Side-chain replacements in a minibinder against a Flavobacteriales PDZ domain-containing protein

A surface that mixes nonpolar side chains with charges and exposed backbone poses a chemical problem: a binder must cover the nonpolar parts while compensating any polar groups that it strips of water. The site considered here, on a PDZ domain-containing protein from Flavobacteriales, presented such a mixture across its strands, helices and loops. Binding was never measured, and all the structures and outcomes described are computational predictions.

Target sequence: MNNELPQFKVTLGIMPNYADTKDGMLIDGVSENRPAALAGIRAGDVLTRIGSCEVTEIYSYMNCLSKVNPGDELPITVLRDGEELTVNVKF

Starting design, a helical minibinder of 89 residues: NKIKKLEKRYKKSFYDFEKILFEYFEKMSEKEQYKLVFNELRKLGVSEKEAKKIAKQVKGYDYDQVAQAIFYVSQQMLELEKEKIRKNQ

Structure prediction before any mutation:
């Protein structure tokens, strides 16, 4: 049994869809007054990039997020209605 | 098939837990948060000793960090059950 957990220094305040998706991570929900909501990210967006880190599904998302430090300001790219949107997120 | 049914069951169970976290976790006291996490780990088949250890480790986490930790454990337990099924077939 592996008792070592991933460590995360920041949060986006989203509810990821944990289904296996190869083209990005669907966002099922967004909490008010958290980094994602404040940047304009919405439920239904597909997360594809955090800074220079590509997101293809939940494991890559967790890996990308693990590299972010409190206070970082990074561009985040989502697909919304087939369009790429890049928003600046303050963690 | 048996493996697909098992995967669906784990996915539904985790989604139900994640919804509780999303709606309620940050409204809970620290003691209630500990109990919620401990109980979910026990439900997944984690030993009492390890469930206590993990529930302590996630103290102070936001709800989405807890969800990620529990998802990680859930997938480890799912793979163990899938391996048992393969050996019996």
């Amino acid at each position: 049994m592996n008792n070592e957990l991933p460590q995360f220094k920041v949060t986006l305040g989203i509810m990821p869809n944990y289904a296996d998706t190869k083209d990005g991570m669907l966002i099922d929900g967004v909490s008010e007054n958290r980094p994602a909501a404040l940047a304009g990210i919405r439920a239904g967006d597909v997360l594809t990039r955090i800074g220079s880190c590509e997101v293809t599904e939940i494991y890559s998302y967790m890996n990308c997020l693990s590299k972010v430090n409190p206070g970082d300001e990074l561009p985040i790219t989502v697909l919304r209605d087939g369009e790429e949107l890049t928003v600046n997120v303050k963690f | 098939n048996k493996i697909k049914k098992l995967e669906k069951r784990y996915k539904k169970s985790f989604y139900d837990f994640e919804k509780i976290l999303f709606e309620y976790f940050e409204k809970m006291s620290e003691k209630e948060q500990y109990k919620l996490v401990f109980n979910e780990l026990r439900k997944l088949g984690v030993s009492e000793k390890e469930a206590k250890k993990i529930a302590k480790q996630v103290k102070g986490y936001d709800y989405d960090q807890v969800a990620q930790a529990i998802f990680y454990v859930s997938q480890q337990m799912l793979e163990l059950e899938k391996e048992k099924i393969r050996k019996n077939q």

Each trial introduced replacements into the best design so far, called the incumbent, and was judged against it. Replacements were carried forward only when the variant became the new incumbent.

1. The replacements Y15F and A67Y were predicted to destabilize the complex, and the starting design remained the incumbent. Binder Tyr15, in helix 1, had rested against target Met15, while Ala67, in helix 4, had no persistent contact. The variant could not be placed reliably on the target, so crowding by the much larger Tyr67 was only a possible explanation.

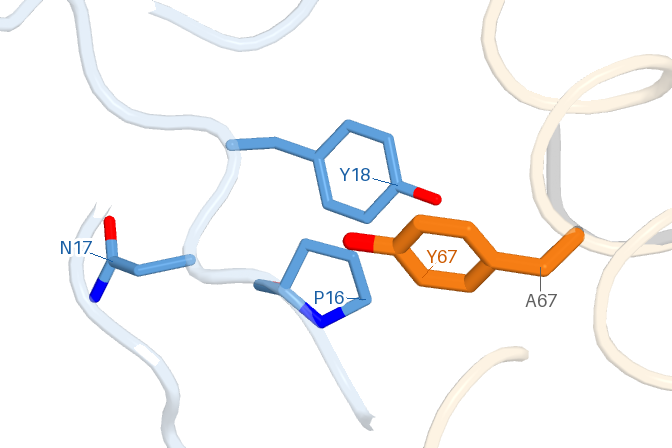
A67Y near target Pro16, Asn17 and Tyr18, with the variant overlaid on the earlier pose, the old side chain gray, the new one orange and target residues blue. The close-ups each come from a single predicted structure, whose polar contacts are dashed; the text goes by what most predictions agree on, which may be fewer bonds.

2. Y63F with E79K was predicted to stabilize the complex, giving a new incumbent. In helix 4 of the binder, Tyr63 had formed a hydrogen bond to target Ser31. Phe63, lacking the hydroxyl, instead lay against target Gly13, Ile14 and Ser31. Binder position 79 made no lasting contact with either charge. Better seating of the ring was a plausible cause, although the replacements were not tested separately.

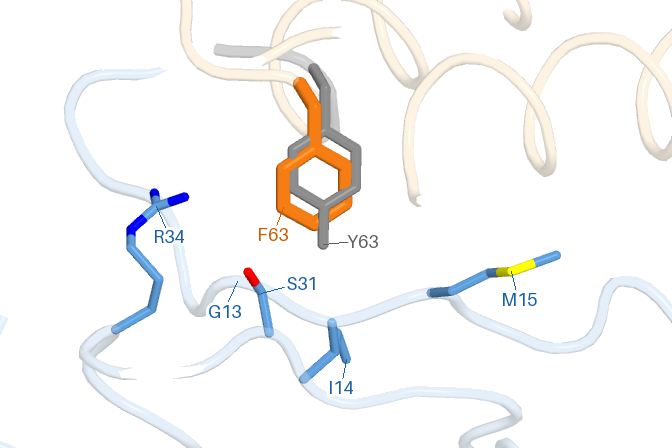
Y63F beside target Gly13, Ile14, Met15, Ser31 and Arg34.

3. Together, Q57K and D64N were predicted to destabilize the complex and were discarded. Binder Asp64, in helix 4, had formed a salt bridge with target Arg34. Neutral Asn64 hydrogen-bonded to the backbone of target Gly13 and Ile14 but could not supply that ion pair. In helix 3, Lys57 only grazed target Leu5, against which Gln57 had packed. Either loss could have contributed.

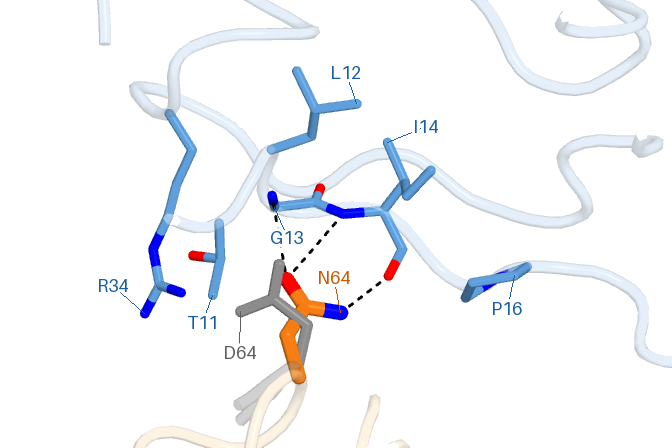
D64N among target Thr11, Gly13, Ile14 and Arg34.

4. Predicted stability was essentially unchanged by Y15H and Y72F, so the incumbent stood. Binder His15 kept only a glancing contact with target Met15, whereas Phe72, in helix 4, lay against target Pro6 as the tyrosine had. That contact apparently did not require the hydroxyl.

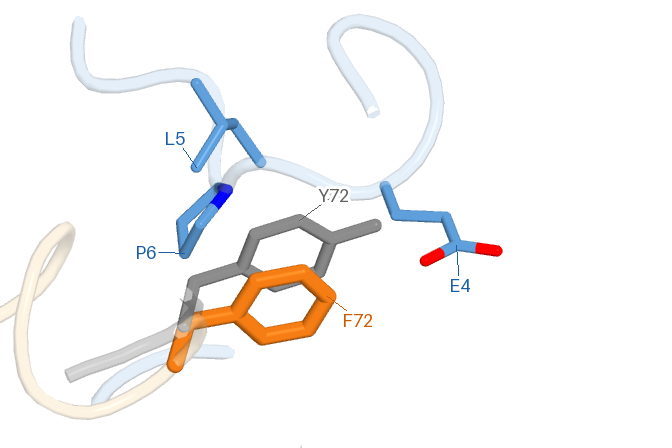
Y72F alongside target Glu4, Leu5 and Pro6.

5. The pair I54F and Q76V had little effect on predicted stability and was not retained. In binder helix 3, Phe54 extended the contact with target Leu5 to Met1, Asn3 and Glu4. In helix 4, Val76 still touched target Met1 but lost the glutamine's hydrogen bond to the Asn2 backbone. Gains and losses may have cancelled, or this terminal stretch may have contributed little.

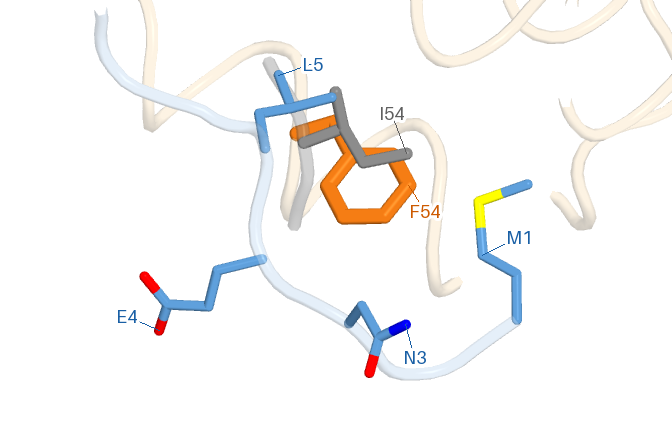
I54F beside target Met1, Asn3, Glu4 and Leu5.

6. D64S and F71N were predicted to destabilize the complex severely, and both were dropped. Binder Asp64 had engaged target Thr11, Gly13 and Arg34, while Phe71, in helix 4, had covered target Tyr18, Ile58, Tyr59 and Met62. No dependable pose emerged for the variant. Removing a charge while offering a polar amide to a nonpolar patch may have undermined both regions at once.

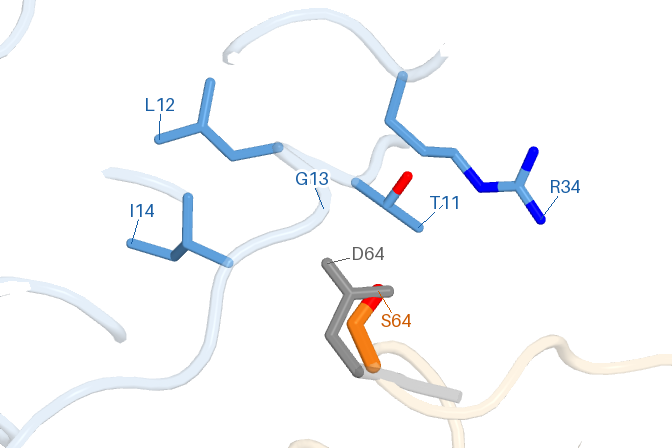
D64S with target Thr11, Leu12, Gly13, Ile14 and Arg34.

7. The truncations F71A and V73A were predicted to destabilize the complex, leaving the incumbent in place. Of the target patch covered by binder Phe71, Ala71 reached only Met62, and nearby Ala73 lost the valine's contact with target Met1. Since alanine suits helices well, lost nonpolar contact seemed a likelier explanation than damage to helix 4.

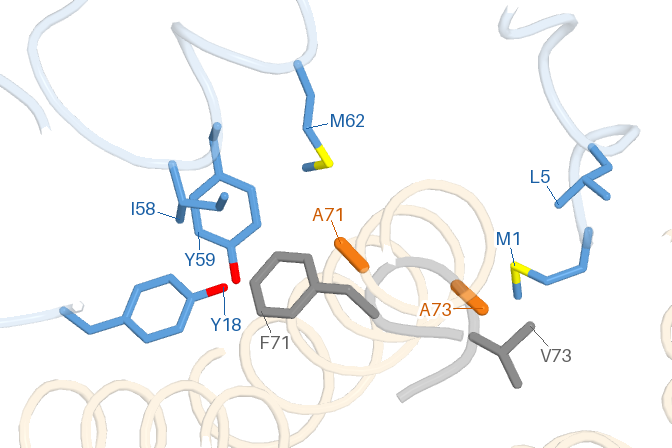
F71A and V73A with target Met1, Tyr18, Ile58, Tyr59 and Met62.

8. Combining F14Y with D64G was predicted to destabilize the complex, and neither was kept. Binder Phe14, in helix 1, had leaned on target Tyr18, but Tyr14 found no regular partner. Gly64 merely brushed target Thr11, giving up the aspartate's bonds to Gly13 and Arg34. Because both positions lost contacts, the result could not be assigned to either.

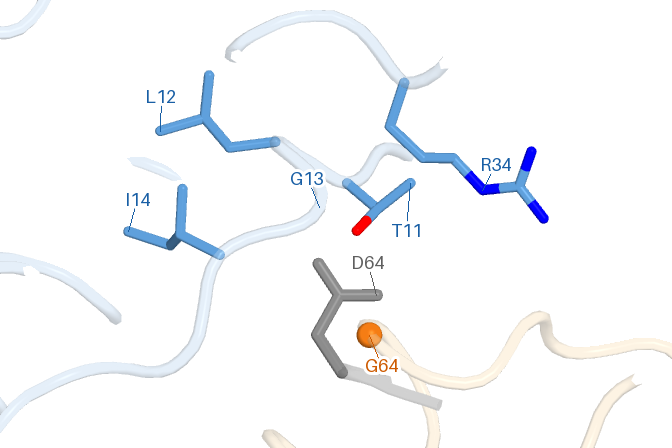
D64G near target Thr11, Gly13 and Arg34.

9. Y61M with Q76W was predicted to be roughly neutral, and the incumbent was retained. Met61, in a binder loop, settled against target Leu5, whereas the tyrosine had scarcely reached Gln7. Binder Trp76 preserved contact with target Met1 but not the hydrogen bond to Asn2. As in trial 5, added nonpolar contact near the target's amino terminus brought no evident net benefit.

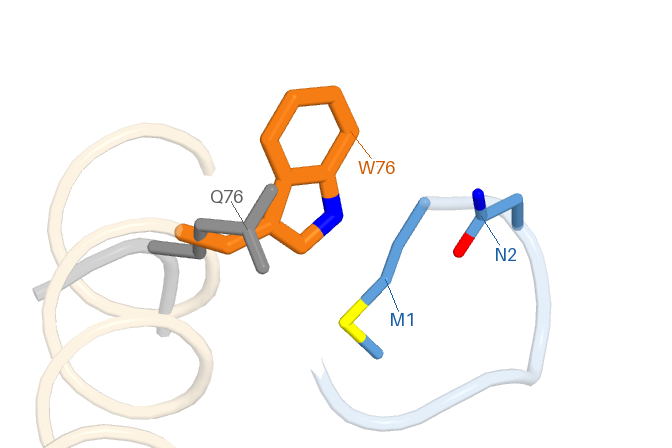
Q76W next to target Met1 and Asn2.

10. Y15F and E50K were predicted to stabilize the complex, and the variant became the incumbent. Binder Phe15 stayed against target Met15, while Lys50, in helix 3, touched target Met1 in place of the glutamate's partner, Asn3. Elsewhere, binder Tyr61 and Gln65 gained contact with target Phe8, and Gln65 hydrogen-bonded to the Val10 backbone, although binder Asp64 lost its salt bridge. The benefit may thus have been indirect. The tolerance of Y15F here also cast suspicion on A67Y in trial 1.

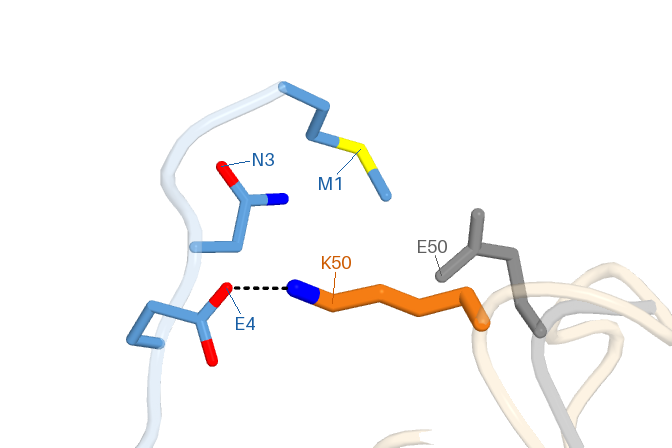
E50K beside target Met1, Asn3 and Glu4.

11. E26Q with the reversion F63Y was predicted to destabilize the complex and was rejected. In binder helix 1, neutral Gln26 lost the salt bridge that Glu26 had made with target Arg34, though binder Asp64 regained one. Tyr63 hydrogen-bonded to target Ile14 and Ser31 but packed less broadly than Phe63. The new polar bonds may not have repaid these losses.

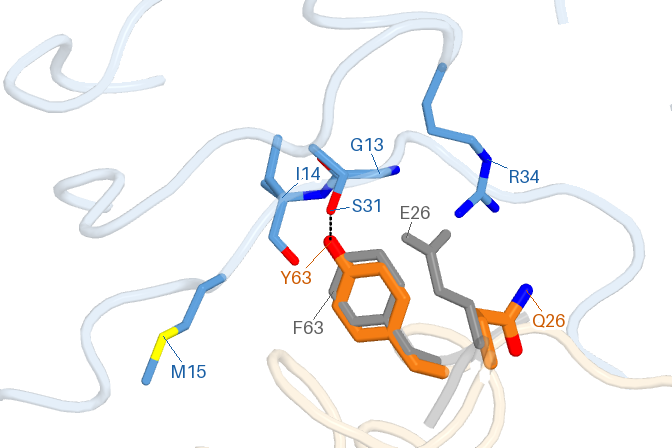
F63Y and E26Q with target Gly13, Ile14, Ser31 and Arg34.

12. No appreciable change in stability was predicted for K50R and Q76E, so neither was adopted. Binder Arg50 exchanged the lysine's contact with target Met1 for packing and a backbone hydrogen bond at Asn3. Binder position 76, by now without a steady partner, only skimmed the same asparagine as glutamate.

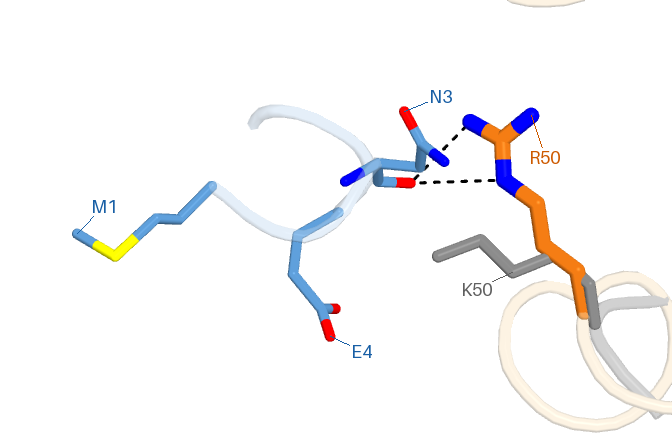
K50R near target Met1, Asn3 and Glu4.

13. E18Y and D64G were predicted to stabilize the complex greatly, and both passed into the incumbent. Binder Glu18, in helix 1, had lain against target Met15 and Tyr18. The new tyrosine hydrogen-bonded to the backbone of target Ile14 and packed against Met15, Pro16, Ile58 and Met62. Binder Gly64 surrendered the aspartate's hydrogen bonds to target Thr11, Leu12 and Gly13, while binder Lys11 gained a salt bridge to target Glu57 and contacts with Ile58 and Tyr59. Tyrosine plausibly suited this site because its ring could cover nonpolar side chains while its hydroxyl satisfied the backbone. D64G had accompanied a loss in trial 8, but here it may have made room for the new arrangement, so the credit belonged to the pair.

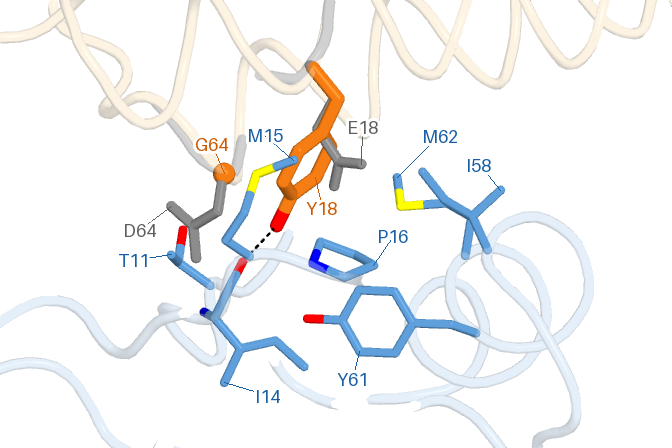
E18Y and D64G among target Thr11, Ile14, Met15, Pro16, Ile58 and Met62, with the old binder overlaid on the new pose.

14. The replacements K19I and F63N were predicted to destabilize the complex sharply and were discarded. Binder Lys19, in helix 1, had touched target Met15, and Phe63 had covered target Thr11 and Gly13. In the variant the binder shifted, bringing Ile19 to target Tyr18 and Asn63 to target Met15, while binder Lys11 lost its hold on Ile58 and Tyr59. Either original side chain may have helped to fix the pose.

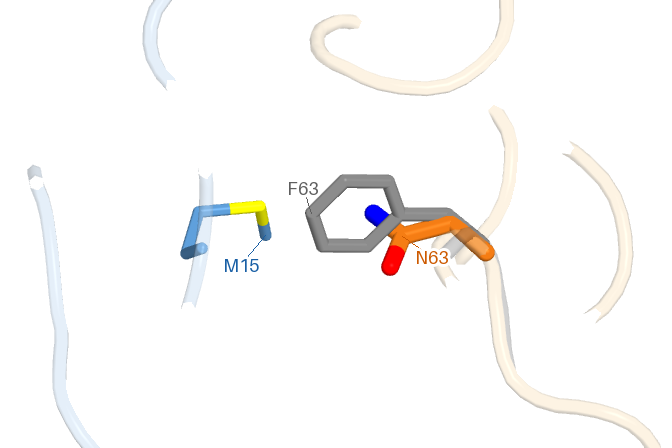
F63N beside target Met15, with the old binder overlaid on the new pose.

15. With K50E and L78F, predicted stability stayed about the same, and the incumbent was kept. Binder position 50 hardly reached target Met1 with either charge, and position 78, in helix 4, had no sustained contact before or after. This suggested that a positive charge at position 50 mattered little in this background.

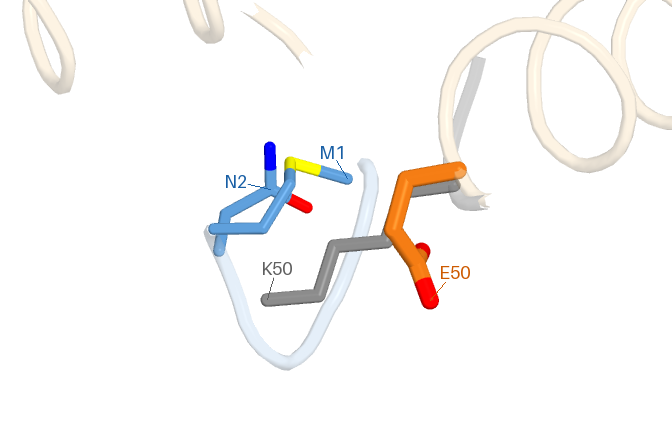
K50E near target Met1 and Asn2.

16. F22Y paired with F71L was predicted to destabilize the complex strongly, so the incumbent remained. Binder Phe22, in helix 1, had covered target Ile14, Met15, Gly29, Val30 and Ser31. Tyr22 gained a hydrogen bond to the Val30 backbone but lost packing against Val30 and Ser31. Binder Leu71 retained target Tyr59 and Met62 but no longer reached Asn63. These modest changes did not fully explain so large an effect; a poorly accommodated hydroxyl or the missing ring could have contributed.

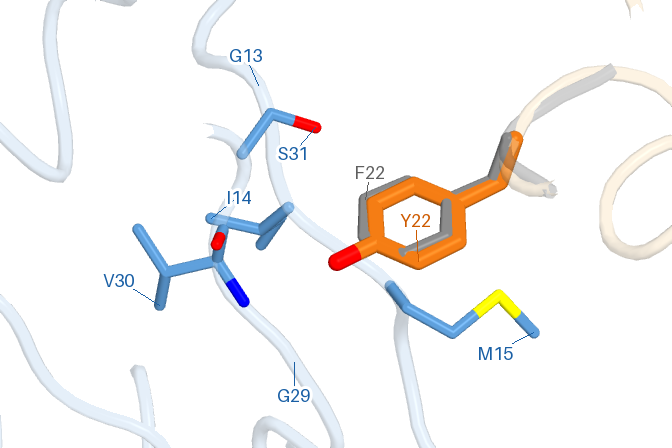
F22Y among target Ile14, Met15, Gly29, Val30 and Ser31.

The best design overall came from trial 13 and carried Y15F, E18Y, E50K, Y63F, D64G and E79K. Its interface was modelled with confidence, and its complex was predicted to be far more stable than that of the starting design.

Final sequence: NKIKKLEKRYKKSFFDFYKILFEYFEKMSEKEQYKLVFNELRKLGVSEKKAKKIAKQVKGYDFGQVAQAIFYVSQQMLKLEKEKIRKNQ

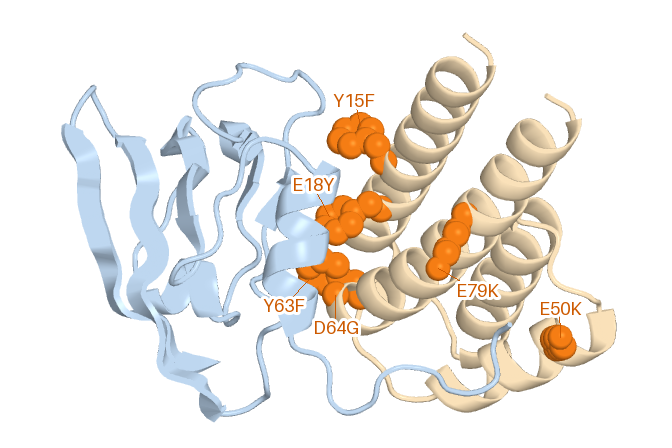
The final complex, with the target pale blue, the binder pale orange and side chains that differ from the start shown as orange spheres.

The predictions favored an aromatic face on binder helices 1 and 4. Phe15 and Phe22 lay around target Met15, while Phe14 and Phe71 met the target helix bearing Tyr59 and Met62. Binder Tyr18, favored together with Gly64, bridged these regions and hydrogen-bonded to the target backbone. At binder position 63, designs with phenylalanine fared better than those with tyrosine or asparagine. Complementary charges flanked this core, with binder Lys11 facing target Glu57, and binder Glu26 and Asp62 facing target Arg34.

Although paired replacements left individual contributions uncertain, the predictions disfavored smaller or polar side chains at binder position 71, added hydroxyls at 14, 22 and 63, loss of the acid at 26, and probably bulk at 67. Replacing binder Asp64 was favorable only alongside E18Y. Extra contacts with the target's amino terminus offered little, and the preferred design instead combined broad aromatic packing with suitable partners for the target's backbone and charges.